# Designing a two-helix interface on an attachment protein from Rehaibacterium terrae

Target, the "protein required for attachment to host cells" from Rehaibacterium terrae (possibly one domain of it): MKRTWILVANRTHARLFMGCEGDDAVAELDAFVNPGAAQMPCPRHAPGTVHPQTEARFARRFALMLDAVLDQGRVERRYDRLLLAAPTPFLDVLRDSLSTPVRRKLVGECDSDLITLTPPEIAARLCPRLKAIA

Starting binder, a minibinder of 90 residues: MDDRAAAREFARVLRRQFRKWARLVRRAIRRRDAGRAIDIVLLIIEYFELIYELYSEINPAFRPEFRRVYERFIRRLRRLLRRLRERRRD

Predicted structure:
């Protein structure tokens, strides 16, 4: 009945799922890379001395682009509920970067980096949370 | 491998992500939402400029590949931004 989008992200990657219909399965819809922070060929794209501000700027930009993806899906009526899974501090950046209409769809959060999990593992972790809310 | 191969791989990642994000611009335009289209175009351009400033100084091998991304992709977005802004003033 209610369609749920699940965004699994950290500061370098994001994966978007539709899920938790009927049989507690998830399907991956898309994936994104933060080019400013991902596995850059430069070994020190974020050195510890000068670049904390730079990493924050890339994280903010990535979160804003993720909001744009979520907002377009909202306008196109592709989901009713949103669940975020991301580690702190990126979870805070992501939540704070969501536009008001997208934030209104937010029904739950998971403070964990789940980016490497398989779809069944993501479903096992997150689908019970959605049932508890609804 | 070497710096040139690394720069080409990075440019490939940039182009793939910017192309994904550019699809959002086209979807906003199709829905006649010029404001959203402008906002997304600005995010893409500003993101590229931040990447260019920071990574070209770290490794000069990146400059030719970043120039190619600019010429093929960012310039077109800048022209689109101008057109979108002109239409909103009408």
């Amino acid at each position: 009945m209610k369609r749920t989008w699940i965004l699994v992200a950290n500061r370098t990657h994001a994966r978007l799922f539709m899920g938790c219909e009927g049989d507690d399965a998830v399907a991956e819809l898309d994936a994104f890379v933060n080019p400013g922070a991902a596995q850059m060929p430069c070994p020190r794209h974020a050195p510890g001395t000068v670049h904390p501000q730079t990493e924050a700027r890339f994280a903010r930009r990535f979160a804003l682009m993720l909001d744009a993806v979520l907002d377009q899906g909202r306008v196109e009526r592709r989901y009713d509920r949103l669940l975020l899974a991301a580690p702190t501090p990126f979870l805070d950046v992501l939540r704070d970067s969501l536009s008001t209409p997208v934030r209104r769809k937010l029904v739950g959060e998971c403070d964990s980096d789940l980016i490497t999990l398989t779809p069944p593992e993501i479903a096992a972790r997150l689908c019970p949370r959605l049932k508890a809310i609804a | 491998m070497d710096d040139r191969a690394a720069a080409r791989e990075f440019a490939r990642v940039l182009r793939r992500q910017f192309r994904k994000w550019a699809r959002l611009v086209r979807r906003a335009i199709r829905r006649r939402d010029a404001g959203r289209a402008i906002d997304i175009v600005l995010l893409i351009i500003e993101y590229f400029e931040l990447i260019y400033e920071l990574y070209s100084e770290i490794n000069p091998a990146f400059r030719p590949e970043f120039r190619r991304v600019y010429e093929r992709f960012i310039r077109r977005l800048r022209r689109l931004l101008r057109r979108l802004r002109e239409r909103r003033r009408d």

The structures and outcomes reported here were all computed; they are plausible expectations from a structural model, and none has been tested in the laboratory.

The site on the target centers on helical residues between Thr54 and Glu76, joined by the strand residues Asp30, Ala31 and Phe32 and by loop residues such as Asn34, Pro35 and Arg78. It is a mixed surface. Phe58, Leu64, Met65, Ala68 and Val69 offer hydrophobic area, while Asp30, Asp67, Asp71 and Glu76 carry negative charge and Arg57, Arg61, Arg74 and Arg78 positive charge. The binder met this surface with two helices: helix 1, including residues 6 to 31, and helix 2, including residues 36 to 57.

In each round, swaps were made together in the baseline, the best design so far. The starting design was the first baseline.

## Round 1: Ala6→Val and Leu43→Tyr

These swaps changed one residue in each binder helix. The result was a poorer predicted binder, and the starting design remained the baseline. Val6 kept Ala6's packing against the target's Pro41, and Tyr43 still lay against Leu64 and Met65, as Leu43 had. With the main contacts retained, the contacts do not explain the decline.

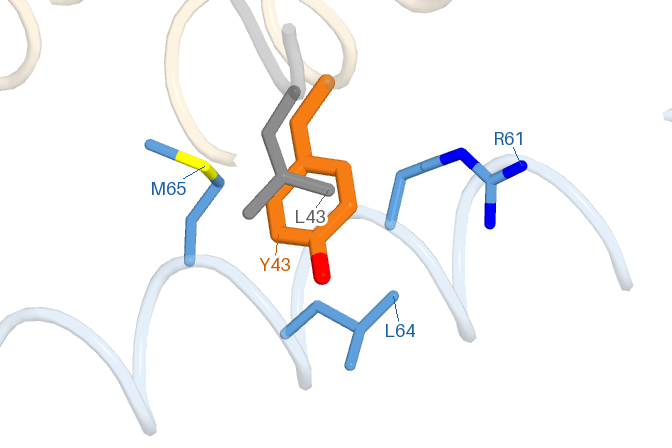
Close-up of Leu43→Tyr with target residues Arg61, Leu64 and Met65; the old side chain is gray, the new one orange and the target's residues blue. These views use one predicted model apiece and draw its polar contacts as dashes; the text goes by what most predictions agree on, which may be fewer bonds.

## Round 2: Leu43→Arg and Leu54→Asn

Both swaps put polar side chains into helix 2. This design was predicted to bind better than the baseline and replaced it. Leu43 had packed on the target's Leu64 and Met65. Arg43 stayed against Leu64, hydrogen-bonded to its backbone and formed a salt bridge with Asp67. Asn54 kept Leu54's contacts with Thr54 and Phe58. Elsewhere, the binder's Glu46 gained a salt bridge with the target's Arg61. Arginine's positive charge beside Asp67 probably helped, though the two swaps were not separated.

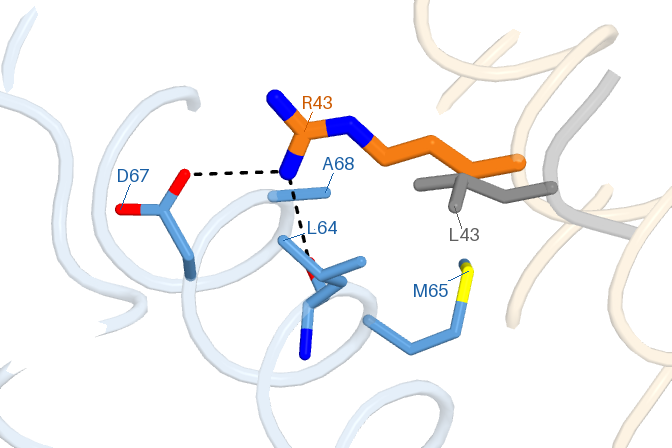
Close-up of Leu43→Arg with target residues Leu64, Met65, Asp67 and Ala68.

## Round 3: Gln17→Phe and Tyr47→Met

One swap fell in helix 1 and the other in helix 2. Together they gave a better predicted binder, which became the baseline. Gln17 had packed on the target's Phe32 and Val33 and hydrogen-bonded to the backbone of Val33; Phe17 packed on Pro35 and Met65 instead. Tyr47 had hydrogen-bonded to Asn34, a bond Met47 gave up while packing on Pro35, Phe58 and Arg61. The binder's Trp21 also gained contact with Phe32 and Val69, although Phe10 lost its packing on Pro35 and Met40. More hydrophobic side chains may suit this area, but the credit cannot be divided.

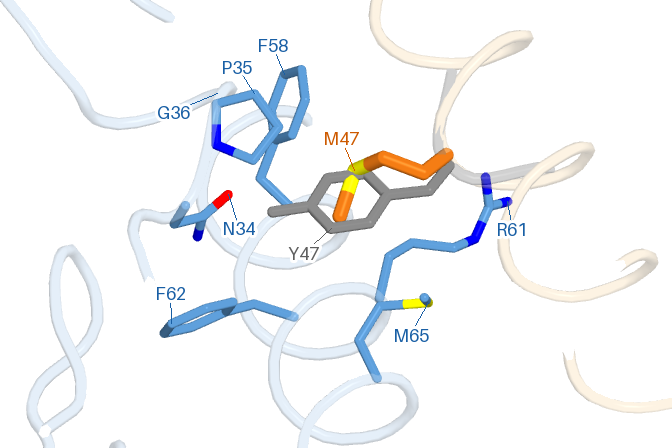
Close-up of Tyr47→Met with target residues Asn34, Pro35, Gly36, Phe58, Arg61, Phe62 and Met65.

## Round 4: Arg31→Leu and Glu46→Asp

Here a charged residue of helix 1 became hydrophobic and an acid of helix 2 became a shorter one. Predicted binding was about the same, and the baseline stayed. Arg31 had hydrogen-bonded to the backbone of the target's Val75 and packed on Glu76; Leu31 kept only the packing. Asp46 preserved Glu46's contacts with Arg61, including a hydrogen bond from the binder's own backbone. Keeping the negative charge near Arg61 may explain why the shorter acid was tolerated.

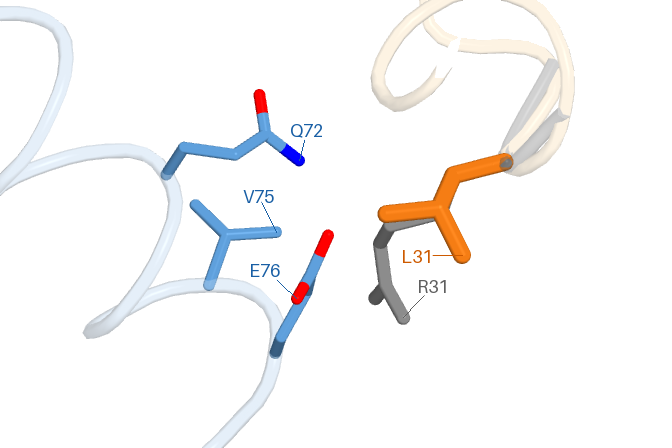
Close-up of Arg31→Leu with target residues Gln72, Val75 and Glu76.

## Round 5: Arg43→Phe and Glu46→Arg

Two charged positions in helix 2 were altered at once. The product was a much poorer predicted binder and was not carried forward. The binder shifted on the target, and Phe43 touched only Ala68, losing Arg43's salt bridge with Asp67 and its bond to the Leu64 backbone. Arg46 left Arg61 and merely grazed Ala68. Placing positive charge near the target's Arg61 was probably unfavorable, but the two swaps and the shift cannot be untangled.

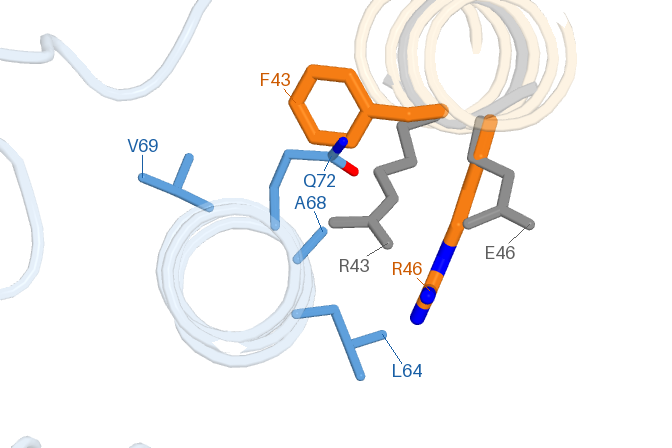
Close-up of Arg43→Phe and Glu46→Arg, with the old binder laid onto the new pose and target residues Leu64, Ala68, Val69 and Gln72.

## Round 6: Lys20→His and Leu50→Phe

A basic residue in helix 1 and a hydrophobic one in helix 2 each received a ring. The pair was predicted to bind much worse, leaving the baseline in place. His20 retained the hydrogen bond to the target's Ala31 backbone and the packing on Phe32, but lost Lys20's salt bridge with Asp30. Phe50 held Arg57 and Phe58 and added Thr54. The lost charge pairing is a likely contributor; the wider contact at position 50 did not compensate.

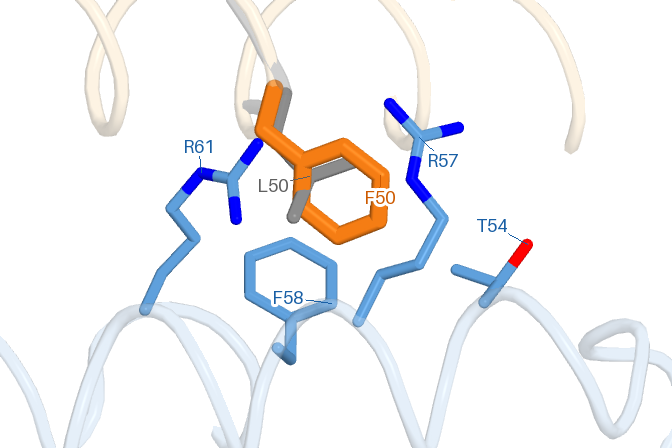
Close-up of Leu50→Phe with target residues Thr54, Arg57, Phe58 and Arg61.

## Round 7: Lys20→Ser and Ala28→Leu

Both swaps lay in helix 1. They made a poorer predicted binder, so the baseline was kept. Ser20 packed on the target's Phe32 and Val33 and hydrogen-bonded to the Val33 backbone, but could not replace Lys20's salt bridge with Asp30. Leu28 packed on Gln72, which Ala28 had only grazed. Meanwhile the binder's Leu24 lost Ala68 and Val69. Losing the positive charge opposite Asp30 plausibly hurt, although Leu28 may share the blame.

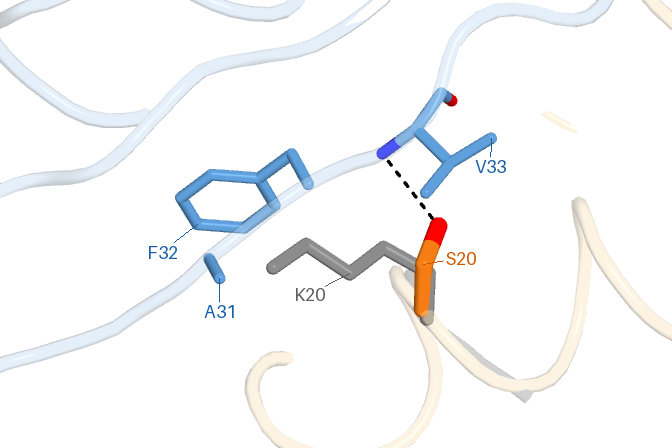
Close-up of Lys20→Ser, with the old binder laid onto the new pose and target residues Ala31, Phe32 and Val33.

## Round 8: Arg31→Tyr and Glu53→Tyr

Two charged residues, one per helix, became tyrosines. The design was predicted to bind about as well as the baseline, which was retained. Tyr31 stayed packed on the target's Glu76 without Arg31's hydrogen bond to the Val75 backbone. Tyr53 lost Glu53's salt bridge with Arg57 and only brushed Thr54 and Arg57. Neither polar contact appeared essential, unless one swap masked the other's effect.

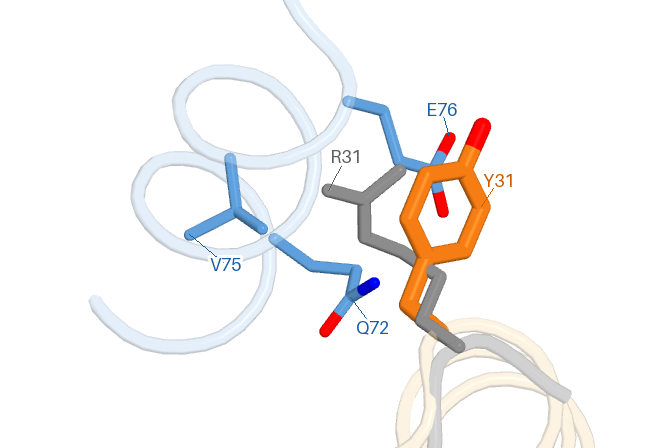
Close-up of Arg31→Tyr with target residues Gln72, Val75 and Glu76.

## Round 9: Arg27→Gln and Leu50→Val

Helix 1 lost a charge and helix 2 received a smaller hydrophobic residue. There was little to choose between this design and the baseline in predicted binding, and the baseline stood. Gln27 gave up Arg27's salt bridge with the target's Glu76, but also removed a like charge from near Arg78; those effects may have offset each other. Val50 kept Leu50's packing on Arg57 and Phe58.

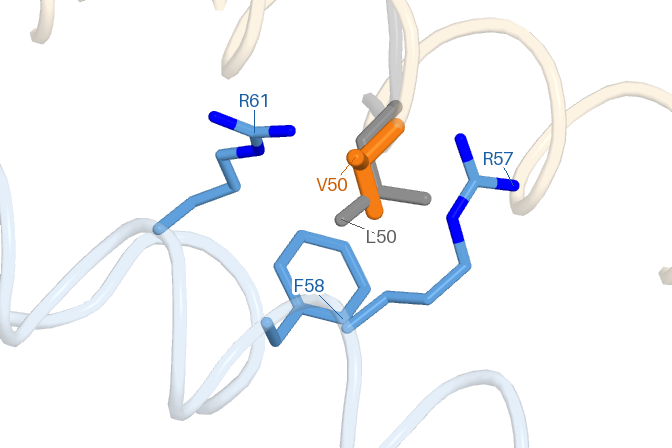
Close-up of Leu50→Val with target residues Arg57, Phe58 and Arg61.

## Round 10: Ala28→Leu and Met47→Thr

Position 28 gained bulk while position 47 lost it. The outcome was a poorer predicted binder, and the baseline did not change. Leu28 packed on the target's Gln72. Thr47 only skimmed Pro35 and Arg61 and lost Phe58, all of which Met47 had packed against. Threonine is smaller and more polar, a likely drawback beside Phe58, even though Arg31 gained a salt bridge with Glu76.

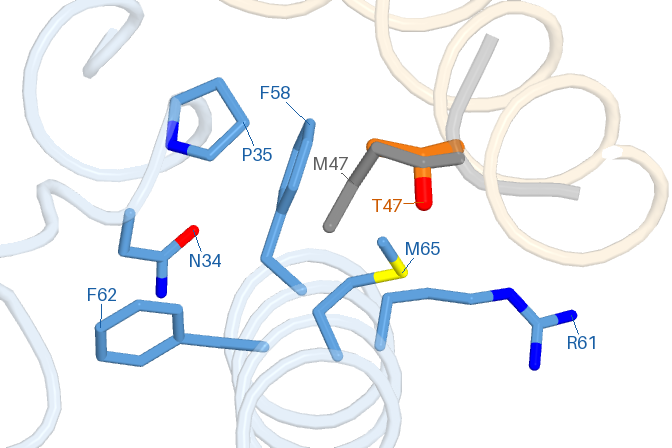
Close-up of Met47→Thr with target residues Asn34, Pro35, Phe58, Arg61, Phe62 and Met65.

## Round 11: Arg43→Gln and Met47→Leu

Two neighboring contact positions in helix 2 were swapped. Predicted binding was worse, and the baseline carried on. Gln43 packed on the target's Met65 but lost the salt bridge with Asp67 and the bond to the Leu64 backbone. Leu47 kept Pro35 and Arg61 but not Phe58. Glutamine's lack of charge opposite Asp67 may account for part of the loss.

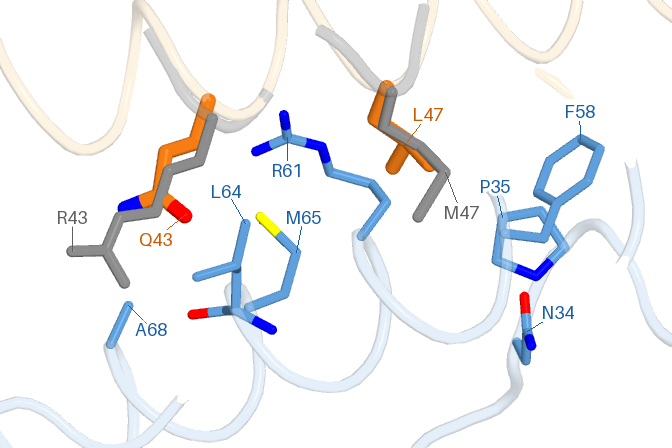
Close-up of Met47→Leu and Arg43→Gln with target residues Asn34, Pro35, Phe58, Arg61, Leu64, Met65 and Ala68.

## Round 12: Arg36→Trp and Leu50→Ile

Helix 2 took both swaps. They yielded a poorer predicted binder, which was set aside. Arg36 had made a salt bridge with the target's Asp71 and packed on Gln72 and Val75, despite a like charge nearby at Arg74. Trp36 packed on Ala68 and Asp71 without a charge to pair. Ile50 kept Leu50's contacts and added Arg61. Loss of the Asp71 pairing is the likelier weakness.

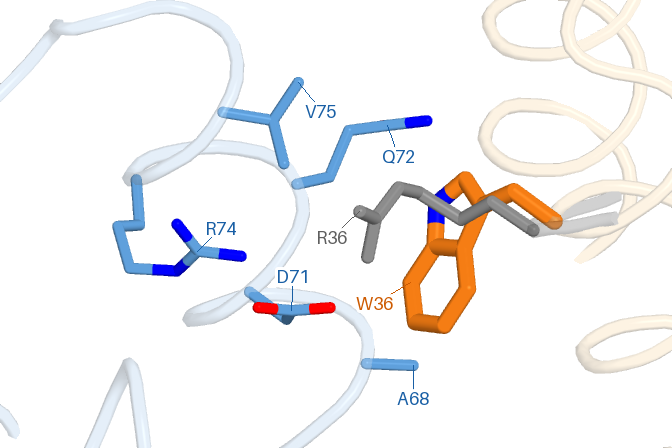
Close-up of Arg36→Trp with target residues Ala68, Asp71, Gln72, Arg74 and Val75.

## Round 13: Arg43→Trp and Leu50→Ile

This round again altered two positions in helix 2. It was predicted to bind much worse, so the baseline held. Trp43 barely reached the target's Met65, losing Arg43's salt bridge with Asp67, its bond to the Leu64 backbone and most of its packing. Ile50 kept Phe58 but lost Arg57. New salt bridges from Arg23 to Asp30 and Glu46 to Arg61 did not make up the difference. An uncharged ring seems a poor substitute for arginine near Asp67.

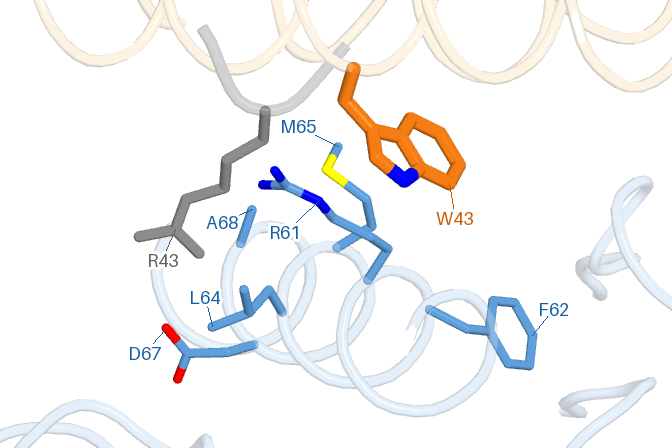
Close-up of Arg43→Trp with target residues Arg61, Phe62, Leu64, Met65, Asp67 and Ala68.

## Round 14: Ala28→Thr and Arg36→Tyr

One swap enlarged a small residue in helix 1; the other replaced a charged one in helix 2. The pair was a poorer predicted binder, and the baseline was unchanged. Thr28 packed on the target's Gln72. Tyr36 hydrogen-bonded to Asp71 and packed on it, but lost Arg36's salt bridge and its packing on Gln72 and Val75. A neutral hydrogen bond may not fully replace the charge pairing.

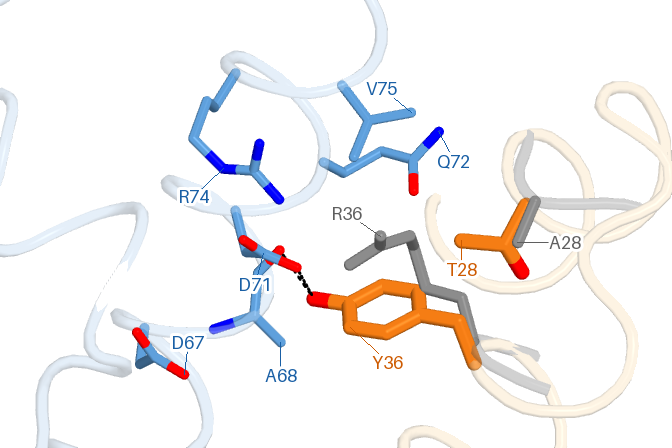
Close-up of Arg36→Tyr and Ala28→Thr with target residues Asp67, Ala68, Asp71, Gln72, Arg74 and Val75.

## Round 15: Leu24→Phe and Glu57→Gln

A larger hydrophobic residue entered helix 1, and an acid in helix 2 became neutral. Predicted binding was about the same, and the baseline remained. Phe24 traded Leu24's contact with the target's Ala68 for Phe32, keeping Val69 and Gln72. Its backbone also hydrogen-bonded to Gln72. Residue 57 made only glancing contact before and after. Both side chains at position 24 are hydrophobic, which may be what matters there.

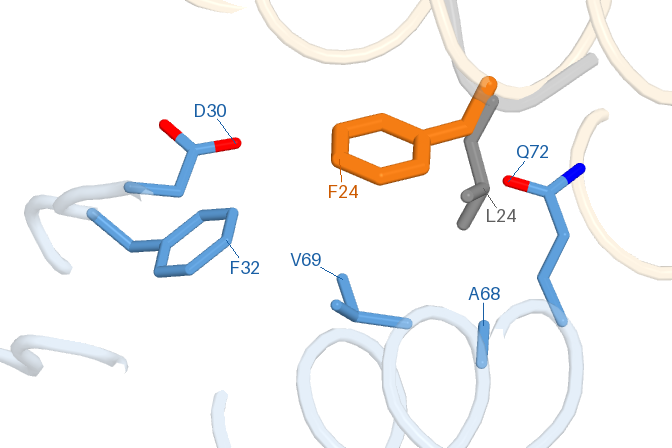
Close-up of Leu24→Phe with target residues Asp30, Phe32, Ala68, Val69 and Gln72.

## Round 16: Ile44→Thr and Leu50→Ile

Two hydrophobic positions in helix 2 were swapped. The design was a poorer predicted binder and did not replace the baseline. Thr44 grazed the target's Met65 just as Ile44 had, while Ile50 kept Arg57 and Phe58 and added Arg61. Glu46 gained a salt bridge with Arg61. Nothing in these contacts explains the decline.

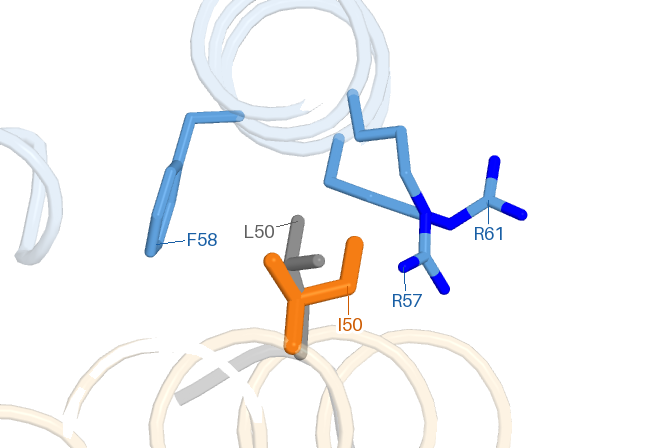
Close-up of Leu50→Ile with target residues Arg57, Phe58 and Arg61.

## Final design

The best design was the one from round 3, carrying Gln17→Phe, Leu43→Arg, Tyr47→Met and Leu54→Asn. It was a far better predicted binder than the starting design.

Final binder: MDDRAAAREFARVLRRFFRKWARLVRRAIRRRDAGRAIDIVLRIIEMFELIYENYSEINPAFRPEFRRVYERFIRRLRRLLRRLRERRRD

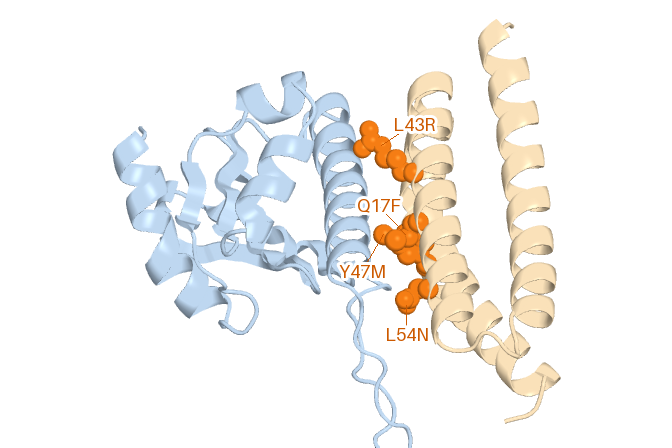
The whole final complex, with the target pale blue, the binder pale orange and the side chains that differ from the start shown as orange spheres.

## What this target wants from a binder

The predictions favor charge pairing around a hydrophobic center. Arginine at position 43, facing Asp67 and the Leu64 backbone, has the broadest support: it arrived in a better design, and phenylalanine, glutamine and tryptophan there all appeared in poorer ones. Lysine at 20, opposite Asp30, and arginine at 36, opposite Asp71, are also favored, since each failed to find a successful replacement in two rounds. Every one of these tests included a second swap, so the individual effects remain uncertain.

Near Arg61, position 46 appears to want an acid: aspartate was tolerated, whereas arginine appeared in a much poorer design. Between Pro35, Phe58 and Arg61, methionine at 47 is favored over threonine or leucine, again with partners involved. Phenylalanine at 17 arrived alongside that methionine and was not tested separately. Position 24 accepted either leucine or phenylalanine against Val69 and Gln72.

Other positions look more forgiving. Losing the polar contacts of Arg27, Arg31 or Glu53 left predicted binding about the same. At 50, leucine and valine both served, while phenylalanine and isoleucine appeared only in poorer pairs whose partners may have been responsible. Larger residues at 28 likewise appeared only in poorer pairs, so keeping alanine is the cautious choice.

The main things to avoid are uncharged replacements opposite Asp30, Asp67 and Asp71, and positive charge beside Arg61. Added contact alone is a weak guide: several poorer designs gained packing or salt bridges elsewhere.